The target is the stage 0 sporulation protein A homolog from Pelotomaculum propionicicum.

Target sequence: MKKRIMIVDDSVFARKMLHKILTSHNYEVVGEFESGCAAVSEYKNLNPDLVTMDIIMDGMNGLEALNQILSIDPFAKIIVVSSHNNKDFIELALQAGALYFIVKPYAKDHLLQVVEDVLSVHVR

Starting nanobody (VHH), numbered sequentially along the chain: QVQLVESGGGLVQVGGSLRLSCVVSGSTFILPLIGWYRQAPGKRREMVADIFSRGIEDYAGSVKGRFTISRDNAKKTSYLQMNNVKPEDTGVYYCRLLGLGSYWGQGTQVTVSS

Predicted starting complex, target first:
Amino acid sequence: MKKRIMIVDDSVFARKMLHKILTSHNYEVVGEFESGCAAVSEYKNLNPDLVTMDIIMDGMNGLEALNQILSIDPFAKIIVVSSHNNKDFIELALQAGALYFIVKPYAKDHLLQVVEDVLSVHVR
Amino acid sequence: QVQLVESGGGLVQVGGSLRLSCVVSGSTFILPLIGWYRQAPGKRREMVADIFSRGIEDYAGSVKGRFTISRDNAKKTSYLQMNNVKPEDTGVYYCRLLGLGSYWGQGTQVTVSS
Repeated sequence: MKKRIMIVDDSVFARKMLHKILTSHNYEVVGEFESGCAAVSEYKNLNPDLVTMDIIMDGMNGLEALNQILSIDPFAKIIVVSSHNNKDFIELALQAGALYFIVKPYAKDHLLQVVEDVLSVHVR
Repeated sequence: QVQLVESGGGLVQVGGSLRLSCVVSGSTFILPLIGWYRQAPGKRREMVADIFSRGIEDYAGSVKGRFTISRDNAKKTSYLQMNNVKPEDTGVYYCRLLGLGSYWGQGTQVTVSS
């Protein structure tokens, strides 16, 4: 069965890029959101296997969305994909519960390998 | 330059206990996910337990109630406490780390004998 992925990024270009890469490699994109609030409100209803999330959306909105999703589903698999490469910020995202951090720009093959690795994590 | 080193494997009697350790070196970041996997001869590597940065634990059904995963973030170490071991638990145990890379340890042999 296809793994179901939710994309959260306020950039139309970033969402279109991720959508194309993922759907070309046998993944289903079940939702695309330009805000953390919209993503949080739809998370439970969409029940994705994986979330890709940029945390540079209206300041700290992405980290807030990360925390709220993990409050809804403590086993949520979240990959942060962001141009923000500060070590302290990366540490905050990982400490909050992101399973992987990808700094933009990324190679397609690297993104796909990370998606595969994160999806291989067992969930109850 | 991230390295994972497992230790604590060896021979253990059926019904006995063993504690495995996985030490992570070369990472300056918190470890978002540490997992333990095992591989018996002729079989696929299978998940045993995961522990997340937030402290949530997840277990394979075959080990639930017998094995306990834990982590010490200050030492960048994960432990797998194996209690009431069975012959089916024999295999090479690997630790795994996700975060800014995907890393595996070299493995430590556990052999359960009657």

Nothing here was measured in the lab: the structures and all effects on binding are a model's predictions.

## Variant 1: Mutations in all three loops

Each variant is compared with its parent, the best design so far, and the first adds T28I/F52Y/D58N/L100F to the starting nanobody. Binder T28 grazes target K87 and E91, F52 rests against target F75, L99 and V121, D58 meets F75, and L100 contacts target I90 and L94.

The combination is expected to reduce affinity and is dropped. I28 has no stable partner, Y52 keeps only L99, and N58 leaves F75, while F100 reaches target I90, F101 and V103. Poorer coverage of the aromatic F75 may be the cost, though no single mutation can be blamed.

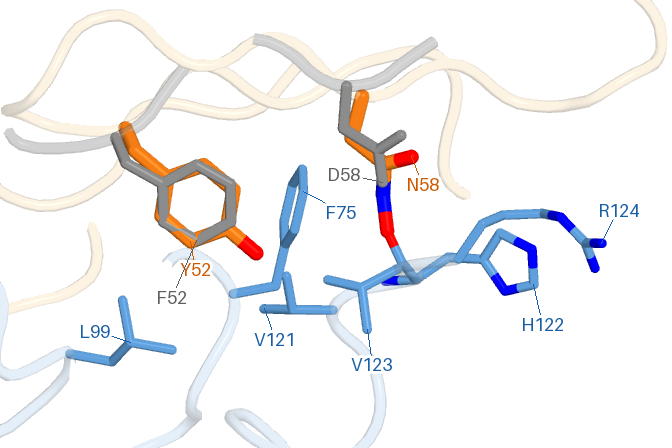
F52Y and D58N near target F75, L99, V121 and H122, with old side chains in gray, new ones in orange and target residues in blue. Here and below, any dashes link polar atoms that lie close in one sampled model; the text goes by what most predictions agree on, which may be fewer bonds.

## Variant 2: Three new rings

Next comes F29H/R54F/L100F. In the parent, F29 lies against target helix residues K87, E91 and L94, R54 against target L70, A96 and G97, and L100 against I90 and L94.

This is a far poorer predicted binder, and the model cannot place it reliably. Histidine may be too polar at 29, or phenylalanine too rigid to replace arginine at 54, but there are no dependable contacts to check.

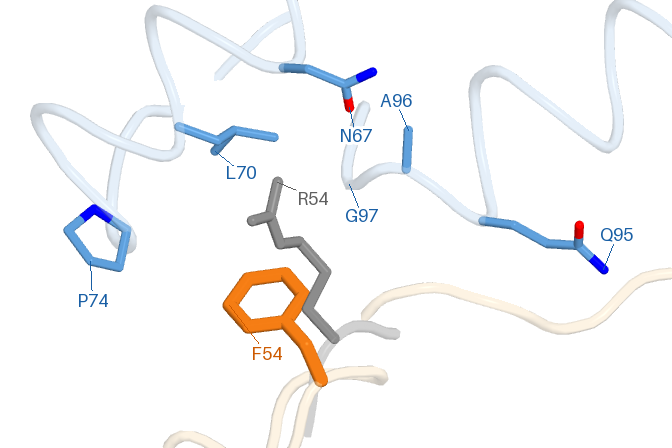
R54F with target N67, L70, A96 and G97.

## Variant 3: CDR1 and CDR2

P32L/F52Y/E57I/D58W changes a proline that touches target L94 and L99, along with three binder residues around target F75. F52 and D58 contact that ring, while E57 only skims it.

The set is computed to be strongly unfavorable, with no convincing bound arrangement. The added bulk of leucine and tryptophan could crowd the interface, and losing proline could loosen CDR1.

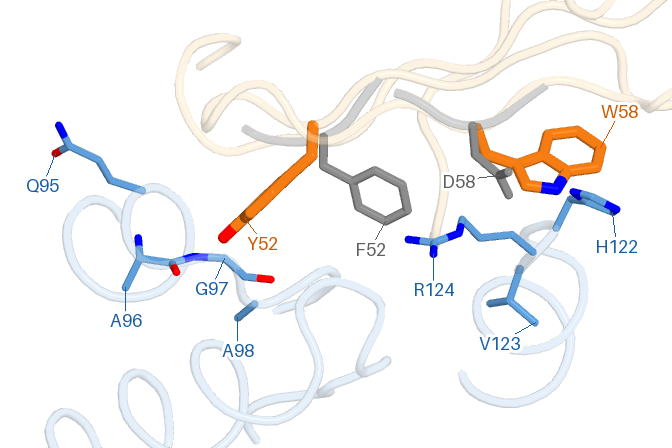
F52Y and D58W, overlaid on the parent's pose, near target Q95 to A98 and H122 to R124.

## Variant 4: Histidine at 98

L98H alters one CDR3 leucine, which nestles against target Y100, D117 and V118.

It comes out far behind in the prediction. H98 gives up those partners for target V121, and a new hydrogen bond from binder R54 to target N67 does not compensate. The site probably suits a branched hydrocarbon better than a flat, polar ring.

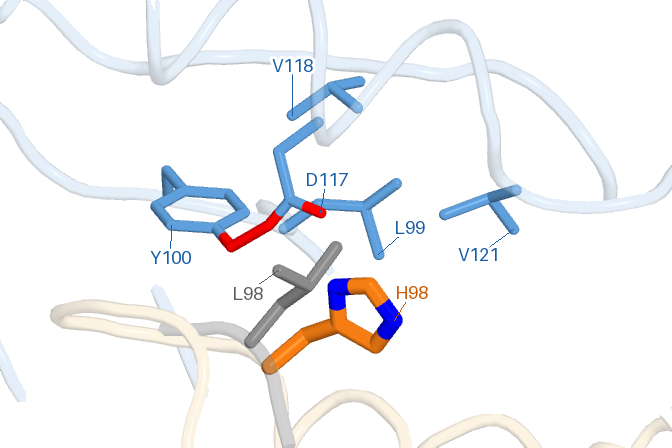
L98H among target Y100, D117, V118 and V121.

## Variant 5: Proline at 99

The mutation here is G99P. The parent's glycine makes a backbone-to-backbone hydrogen bond with F101, in a strand of the target.

Proline is predicted to be harmful. It touches target Y100, but the hydrogen bond disappears, binder L98 slips from Y100 and V118 toward target V121, and binder I56 loses target P74. With no amide hydrogen and a constrained backbone, proline is likely a poor partner for a strand edge.

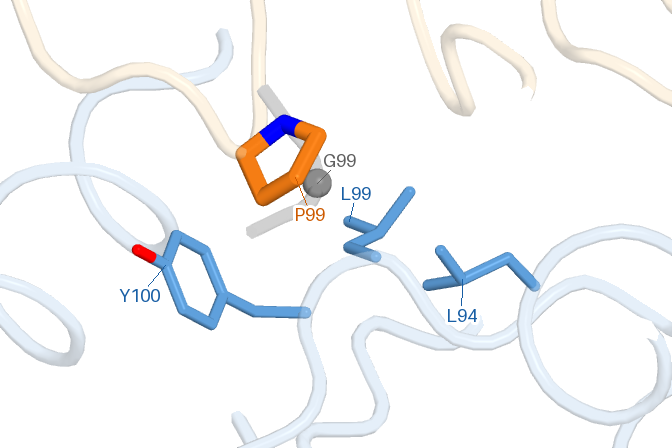
G99P beside target L94, L99 and Y100.

## Variant 6: Asparagine at 58

D58N on its own removes the charge from a CDR2 residue that leans on target F75.

Predicted affinity is about unchanged, and the starting design remains the parent. N58 trades the F75 contact for a hydrogen bond to the backbone of target H122. The exchange looks roughly even, suggesting that the negative charge is dispensable.

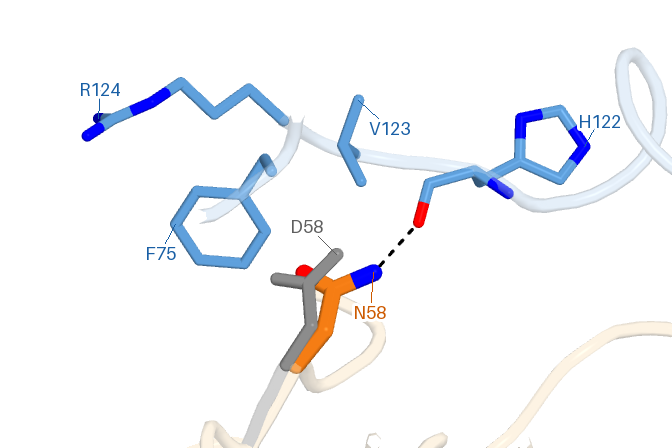
D58N with target F75, H122, V123 and R124.

## Variant 7: Two charges and an isomer

P32K/L98I/G101R involves binder P32, which contacts target L94 and L99, and L98, which contacts target Y100, D117 and V118. Binder G101 hydrogen-bonds to Y100 through its backbone.

Affinity is expected to fall sharply, and no trustworthy complex emerges. Placing a charged lysine against leucines is one plausible cause, though the CDR3 mutations may also contribute.

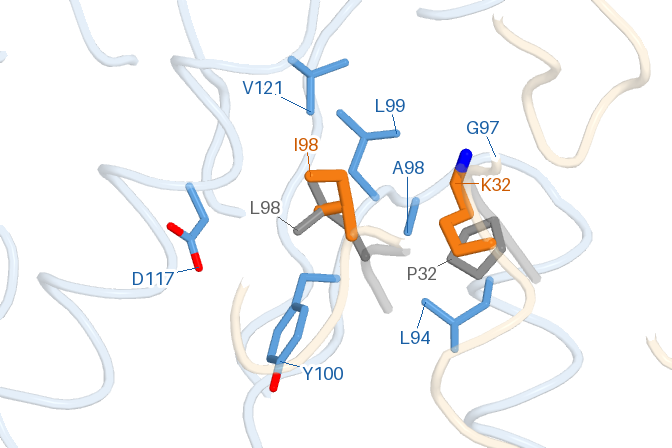
P32K and L98I near target L94, L99, Y100 and D117.

## Variant 8: Mostly CDR3

In T28A/R96Y/L98Q/S102N, the original T28 and S102 make only glancing contact. Binder R96 hydrogen-bonds to target S120 and the backbone of D117, while L98 sits against target Y100, D117 and V118.

The result is a much poorer predicted binder whose position is uncertain. It plausibly suffers from losing both arginine's polar reach and leucine's nonpolar surface in the same region.

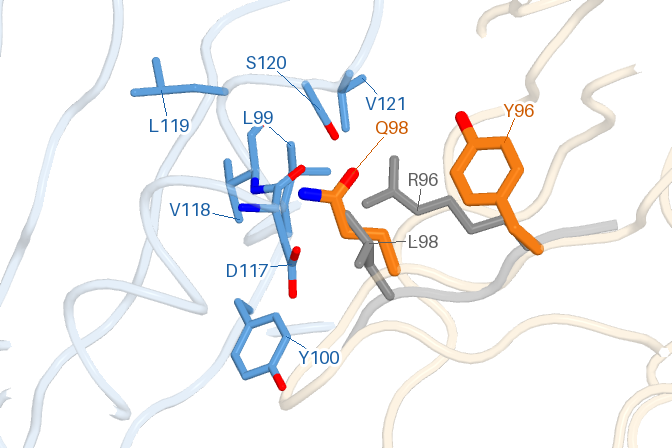
L98Q and R96Y, superimposed on the parent's pose, near target Y100, D117, V118 and S120.

## Variant 9: Similar side chains and a glycine

T28G/S53T/D58E/R96K changes the binder's peripheral T28 and also S53, which hydrogen-bonds to the backbone of target L94. Binder D58 touches target F75, and R96 bonds to target D117 and S120.

Together they are computed to be very unfavorable. G28 has no lasting contact and E58 stays on F75, but T53 touches target Q95 in place of the L94 bond, and K96 holds only S120. Binder R54 also loses target A96. Hydrogen bonds to the target backbone may need a geometry that even similar side chains cannot supply.

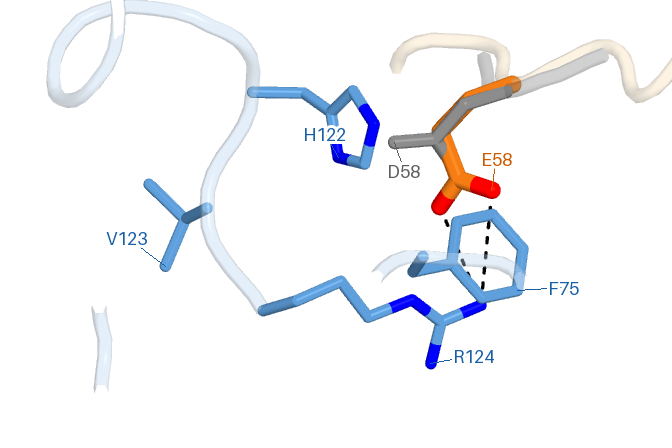
D58E beside target F75, H122 and V123.

## Variant 10: CDR2 and CDR3

D50I/S53M/R96I/L98H replaces binder D50, which brushes target V121 and H122, and the hydrogen-bonding S53 and R96. It also removes the leucine against target Y100, D117 and V118.

The variant falls far behind in the prediction, with no well-defined binding mode. L98H is already damaging alone, and the nonpolar side chains at 53 and 96 cannot reproduce the old hydrogen bonds.

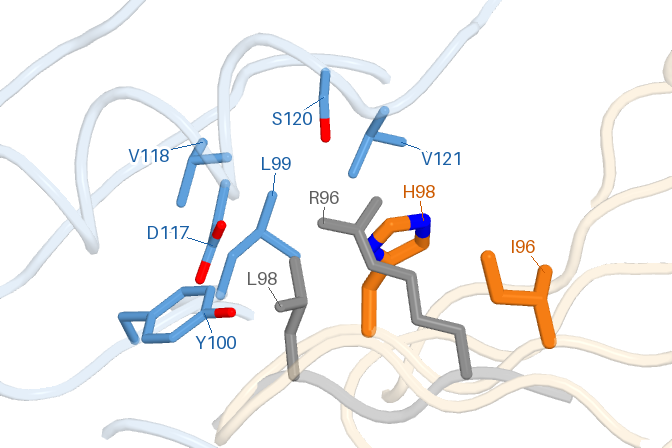
L98H and R96I near target Y100, D117, V118 and S120.

## Variant 11: Two larger, one smaller

With D50F/S53Y/L100S, aromatics replace D50, at the fringe of target V121 and H122, and S53, bonded to the target L94 backbone. Serine replaces the leucine on target I90 and L94.

These mutations are expected to reduce affinity. The nanobody shifts, with F50 on V121, Y53 on target E91 and L94, and S100 left without a consistent partner. Binder I30 and P32 gain contacts, while F29, L33 and M47 lose some. The new rings may push the binder aside just as position 100 loses its hydrophobic hold.

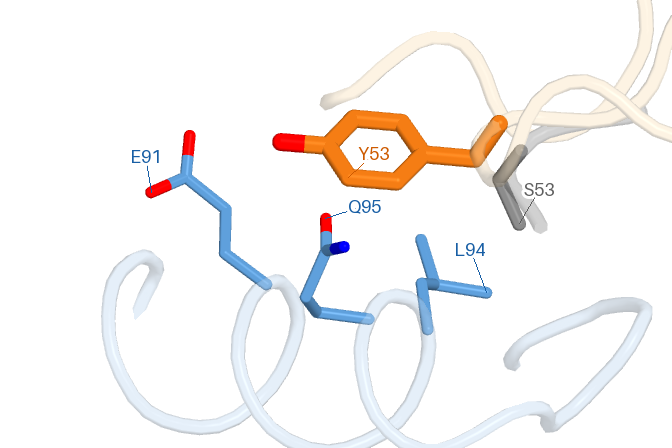
S53Y with target E91, L94 and Q95, the parent overlaid on the variant's pose.

## Variant 12: A shorter acid

E57D removes one methylene from a binder side chain that only grazes target F75.

The change is computed to be unfavorable. D57 remains marginal, binder D58 loses F75 and L98 loses target V118, while the binder S102 backbone gains a hydrogen bond to target Y100. The contacts at 57 do not explain the result, so the effect may be indirect.

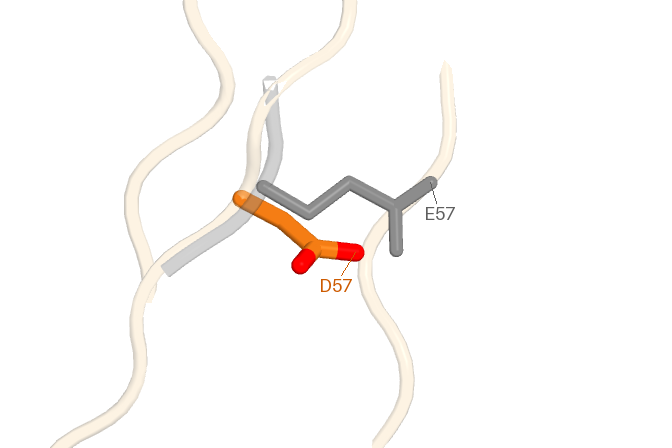
E57D, with no target residue near enough to be drawn.

## Variant 13: Serine at 96

R96S changes only the arginine that hydrogen-bonds to target S120 and the D117 backbone.

It is predicted to be severely harmful, and the model no longer settles on a complex. Serine is presumably too short to reach that helix. Because this mutation comes alone, it points directly to the importance of R96.

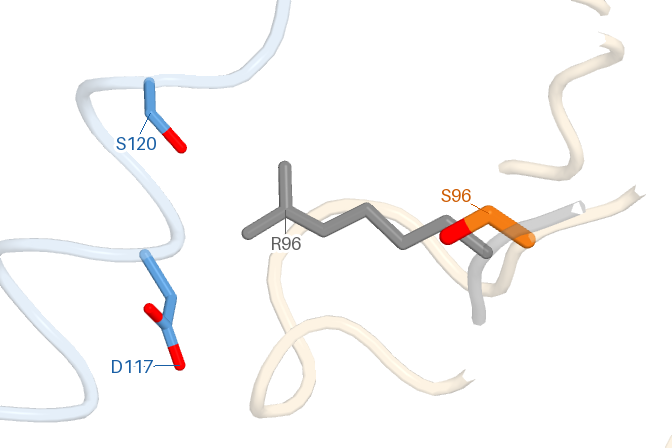
R96S with target D117 and S120.

## Variant 14: Threonine at 30

I30T puts a hydroxyl on a CDR1 residue that rests against target Q95.

This mutation is expected to enhance affinity, and the variant becomes the parent. T30 keeps Q95, adds contact with target L94, and hydrogen-bonds to target E91 through both backbone and side chain. Threonine retains isoleucine's branched shape while offering a donor to the glutamate, which likely suits this partly polar helix face.

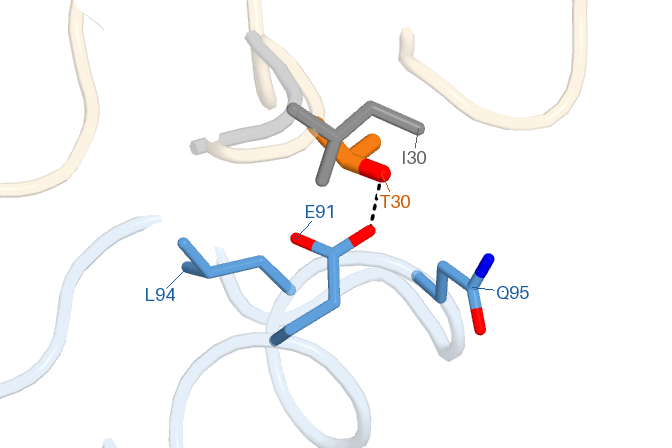
I30T beside target E91, L94 and Q95.

## Variant 15: Positions 32, 99 and 100

P32A/G99N/L100F is built on the new parent. There, P32 touches target L94 and L99, G99 sits loosely by target L99, Y100 and F101, and L100 meets L94.

The trio comes out far behind in the prediction and is discarded. A32 loses regular contact, and N99 only skims the target. F100 touches target I90 and L94 and forms a backbone hydrogen bond to Y100. Binder L31 and R96 gain contacts, but F29 leaves target K87, I90 and E91. One possible cause is that CDR3 needs glycine's flexibility at 99, consistent with G99P.

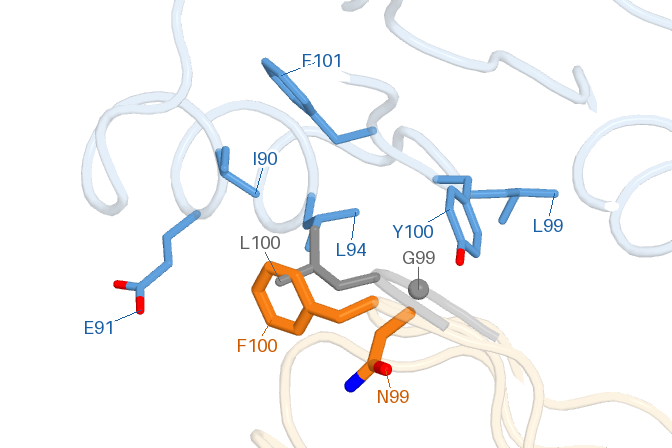
L100F and G99N near target I90, L94, Y100 and F101.

## Variant 16: Three hydrophobic positions

F29L/F52Y/I56V changes F29, which covers target K87, I90, E91 and L94 in this parent. Binder F52 contacts target F75 and L99, and I56 contacts target P74 and F75.

The variant is a better predicted binder, and all three mutations carry forward. L29 keeps the same partners except I90, while Y52 and V56 keep theirs. The contacts offer no clear reason for the gain, and no single mutation can take the credit.

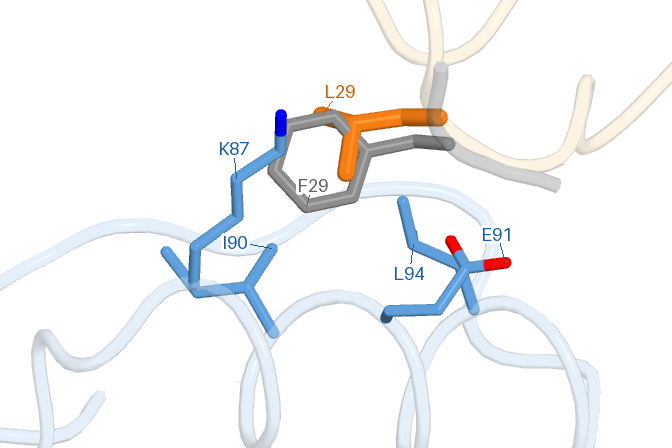
F29L against target K87, I90, E91 and L94.

## Variant 17: Less polar side chains

T30F/R54M/R96Y/S102I removes the threonine bonded to target E91, the arginine lying on target L70, A96 and G97, and the arginine bonded to target S120. Binder S102 is only lightly engaged.

A large loss of affinity is predicted, and the parent stays. No reliable placement is found, but losing the side-chain hydrogen bonds at 30 and 96 would fit the single mutations at those positions.

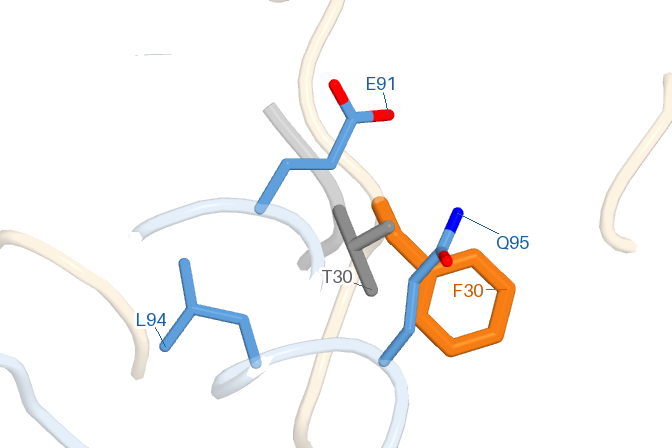
T30F with target E91, L94 and Q95.

## Variant 18: A shift in charge

Y52E/R54L/R96L/G101S adds an acid where Y52 meets target F75 and L99, and removes the arginines by target L70 and S120. It also changes G101, whose backbone bonds to target Y100.

The set is computed to be highly unfavorable and is not kept. The bound structure is unresolved, though a carboxylate on a hydrophobic patch and the loss of R96 are both reasonable suspects.

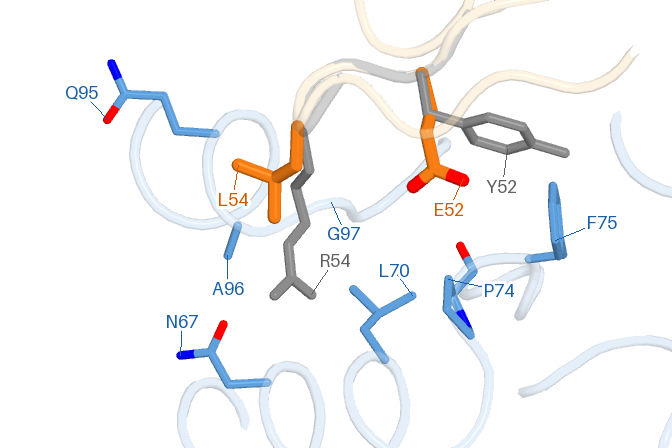
Y52E and R54L, placed on the parent's pose, near target L70, F75, A96 and G97.

## Variant 19: CDR1 and position 100

In L31M/P32A/L33W/L100F, the original L31 has no stable contact, P32 touches target L99, and L33 touches target V121. Binder L100 now only brushes target L94 and Y100.

This variant comes out ahead in the prediction and becomes the parent. M31 stays unengaged, A32 contacts L94 and L99, W33 spans L99 and V121, and F100 lies against target I90, F101 and V103. Binder L29 also gains I90, and framework M47 gains target V121 and V123. The larger aromatics probably cover the hydrophobic surface more fully. P32A and L100F also appear in rejected variants, so any benefit from them may depend on context.

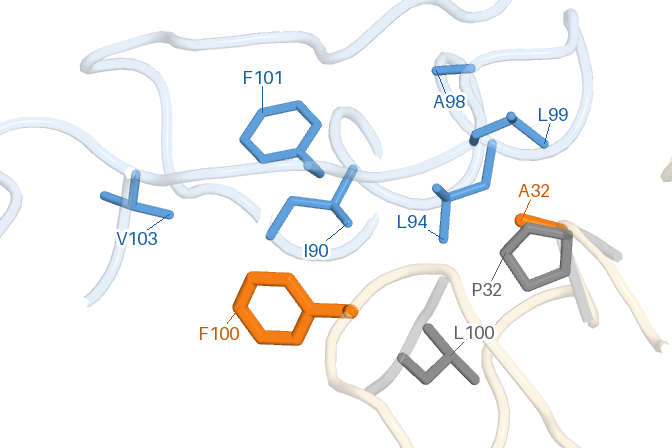
L100F and P32A with target I90, L94, L99, F101 and V103.

## What the target wants

The best design is variant 19, a far better predicted binder than the start, with a confidently modelled interface. It carries F29L/I30T/L31M/P32A/L33W/F52Y/I56V/L100F.

Final sequence: QVQLVESGGGLVQVGGSLRLSCVVSGSTLTMAWIGWYRQAPGKRREMVADIYSRGVEDYAGSVKGRFTISRDNAKKTSYLQMNNVKPEDTGVYYCRLLGFGSYWGQGTQVTVSS

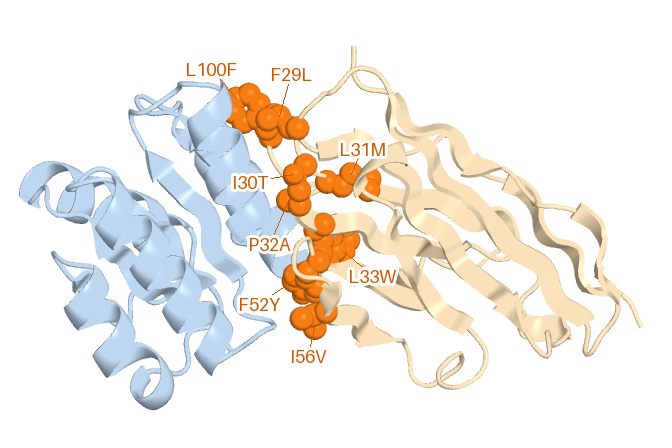
The final complex, with the target in pale blue, the binder in pale orange and side chains that differ from the start as orange spheres.

The predictions favor broad hydrophobic contact held in place by well-positioned hydrogen bonds. Single mutations give the clearest evidence: threonine at binder position 30 for target E91, arginine at 96 for target D117 and S120, leucine at 98 against target Y100, and glycine at 99 for backbone pairing with target L99 and F101. In the final model, R96 forms a salt bridge with D117.

Evidence from grouped mutations is less direct. It supports leucine at binder position 29 along the target helix from K87 to L94, alanine and tryptophan at 32 and 33 over target L94, L99 and V121, and phenylalanine at 100 against target I90, F101 and V103. In CDR2, Y52 and V56 cover target F75, the small S53 bonds to the target L94 backbone, and the long R54 reaches target N67 and A96. Position 58 accepts aspartate or asparagine.

The predictions argue against shortening R96 or E57, putting a polar residue at 98, or replacing G99. More tentatively, they disfavor enlarging S53 and placing charges at 32 or 52, where the binder meets the target's hydrophobic surface.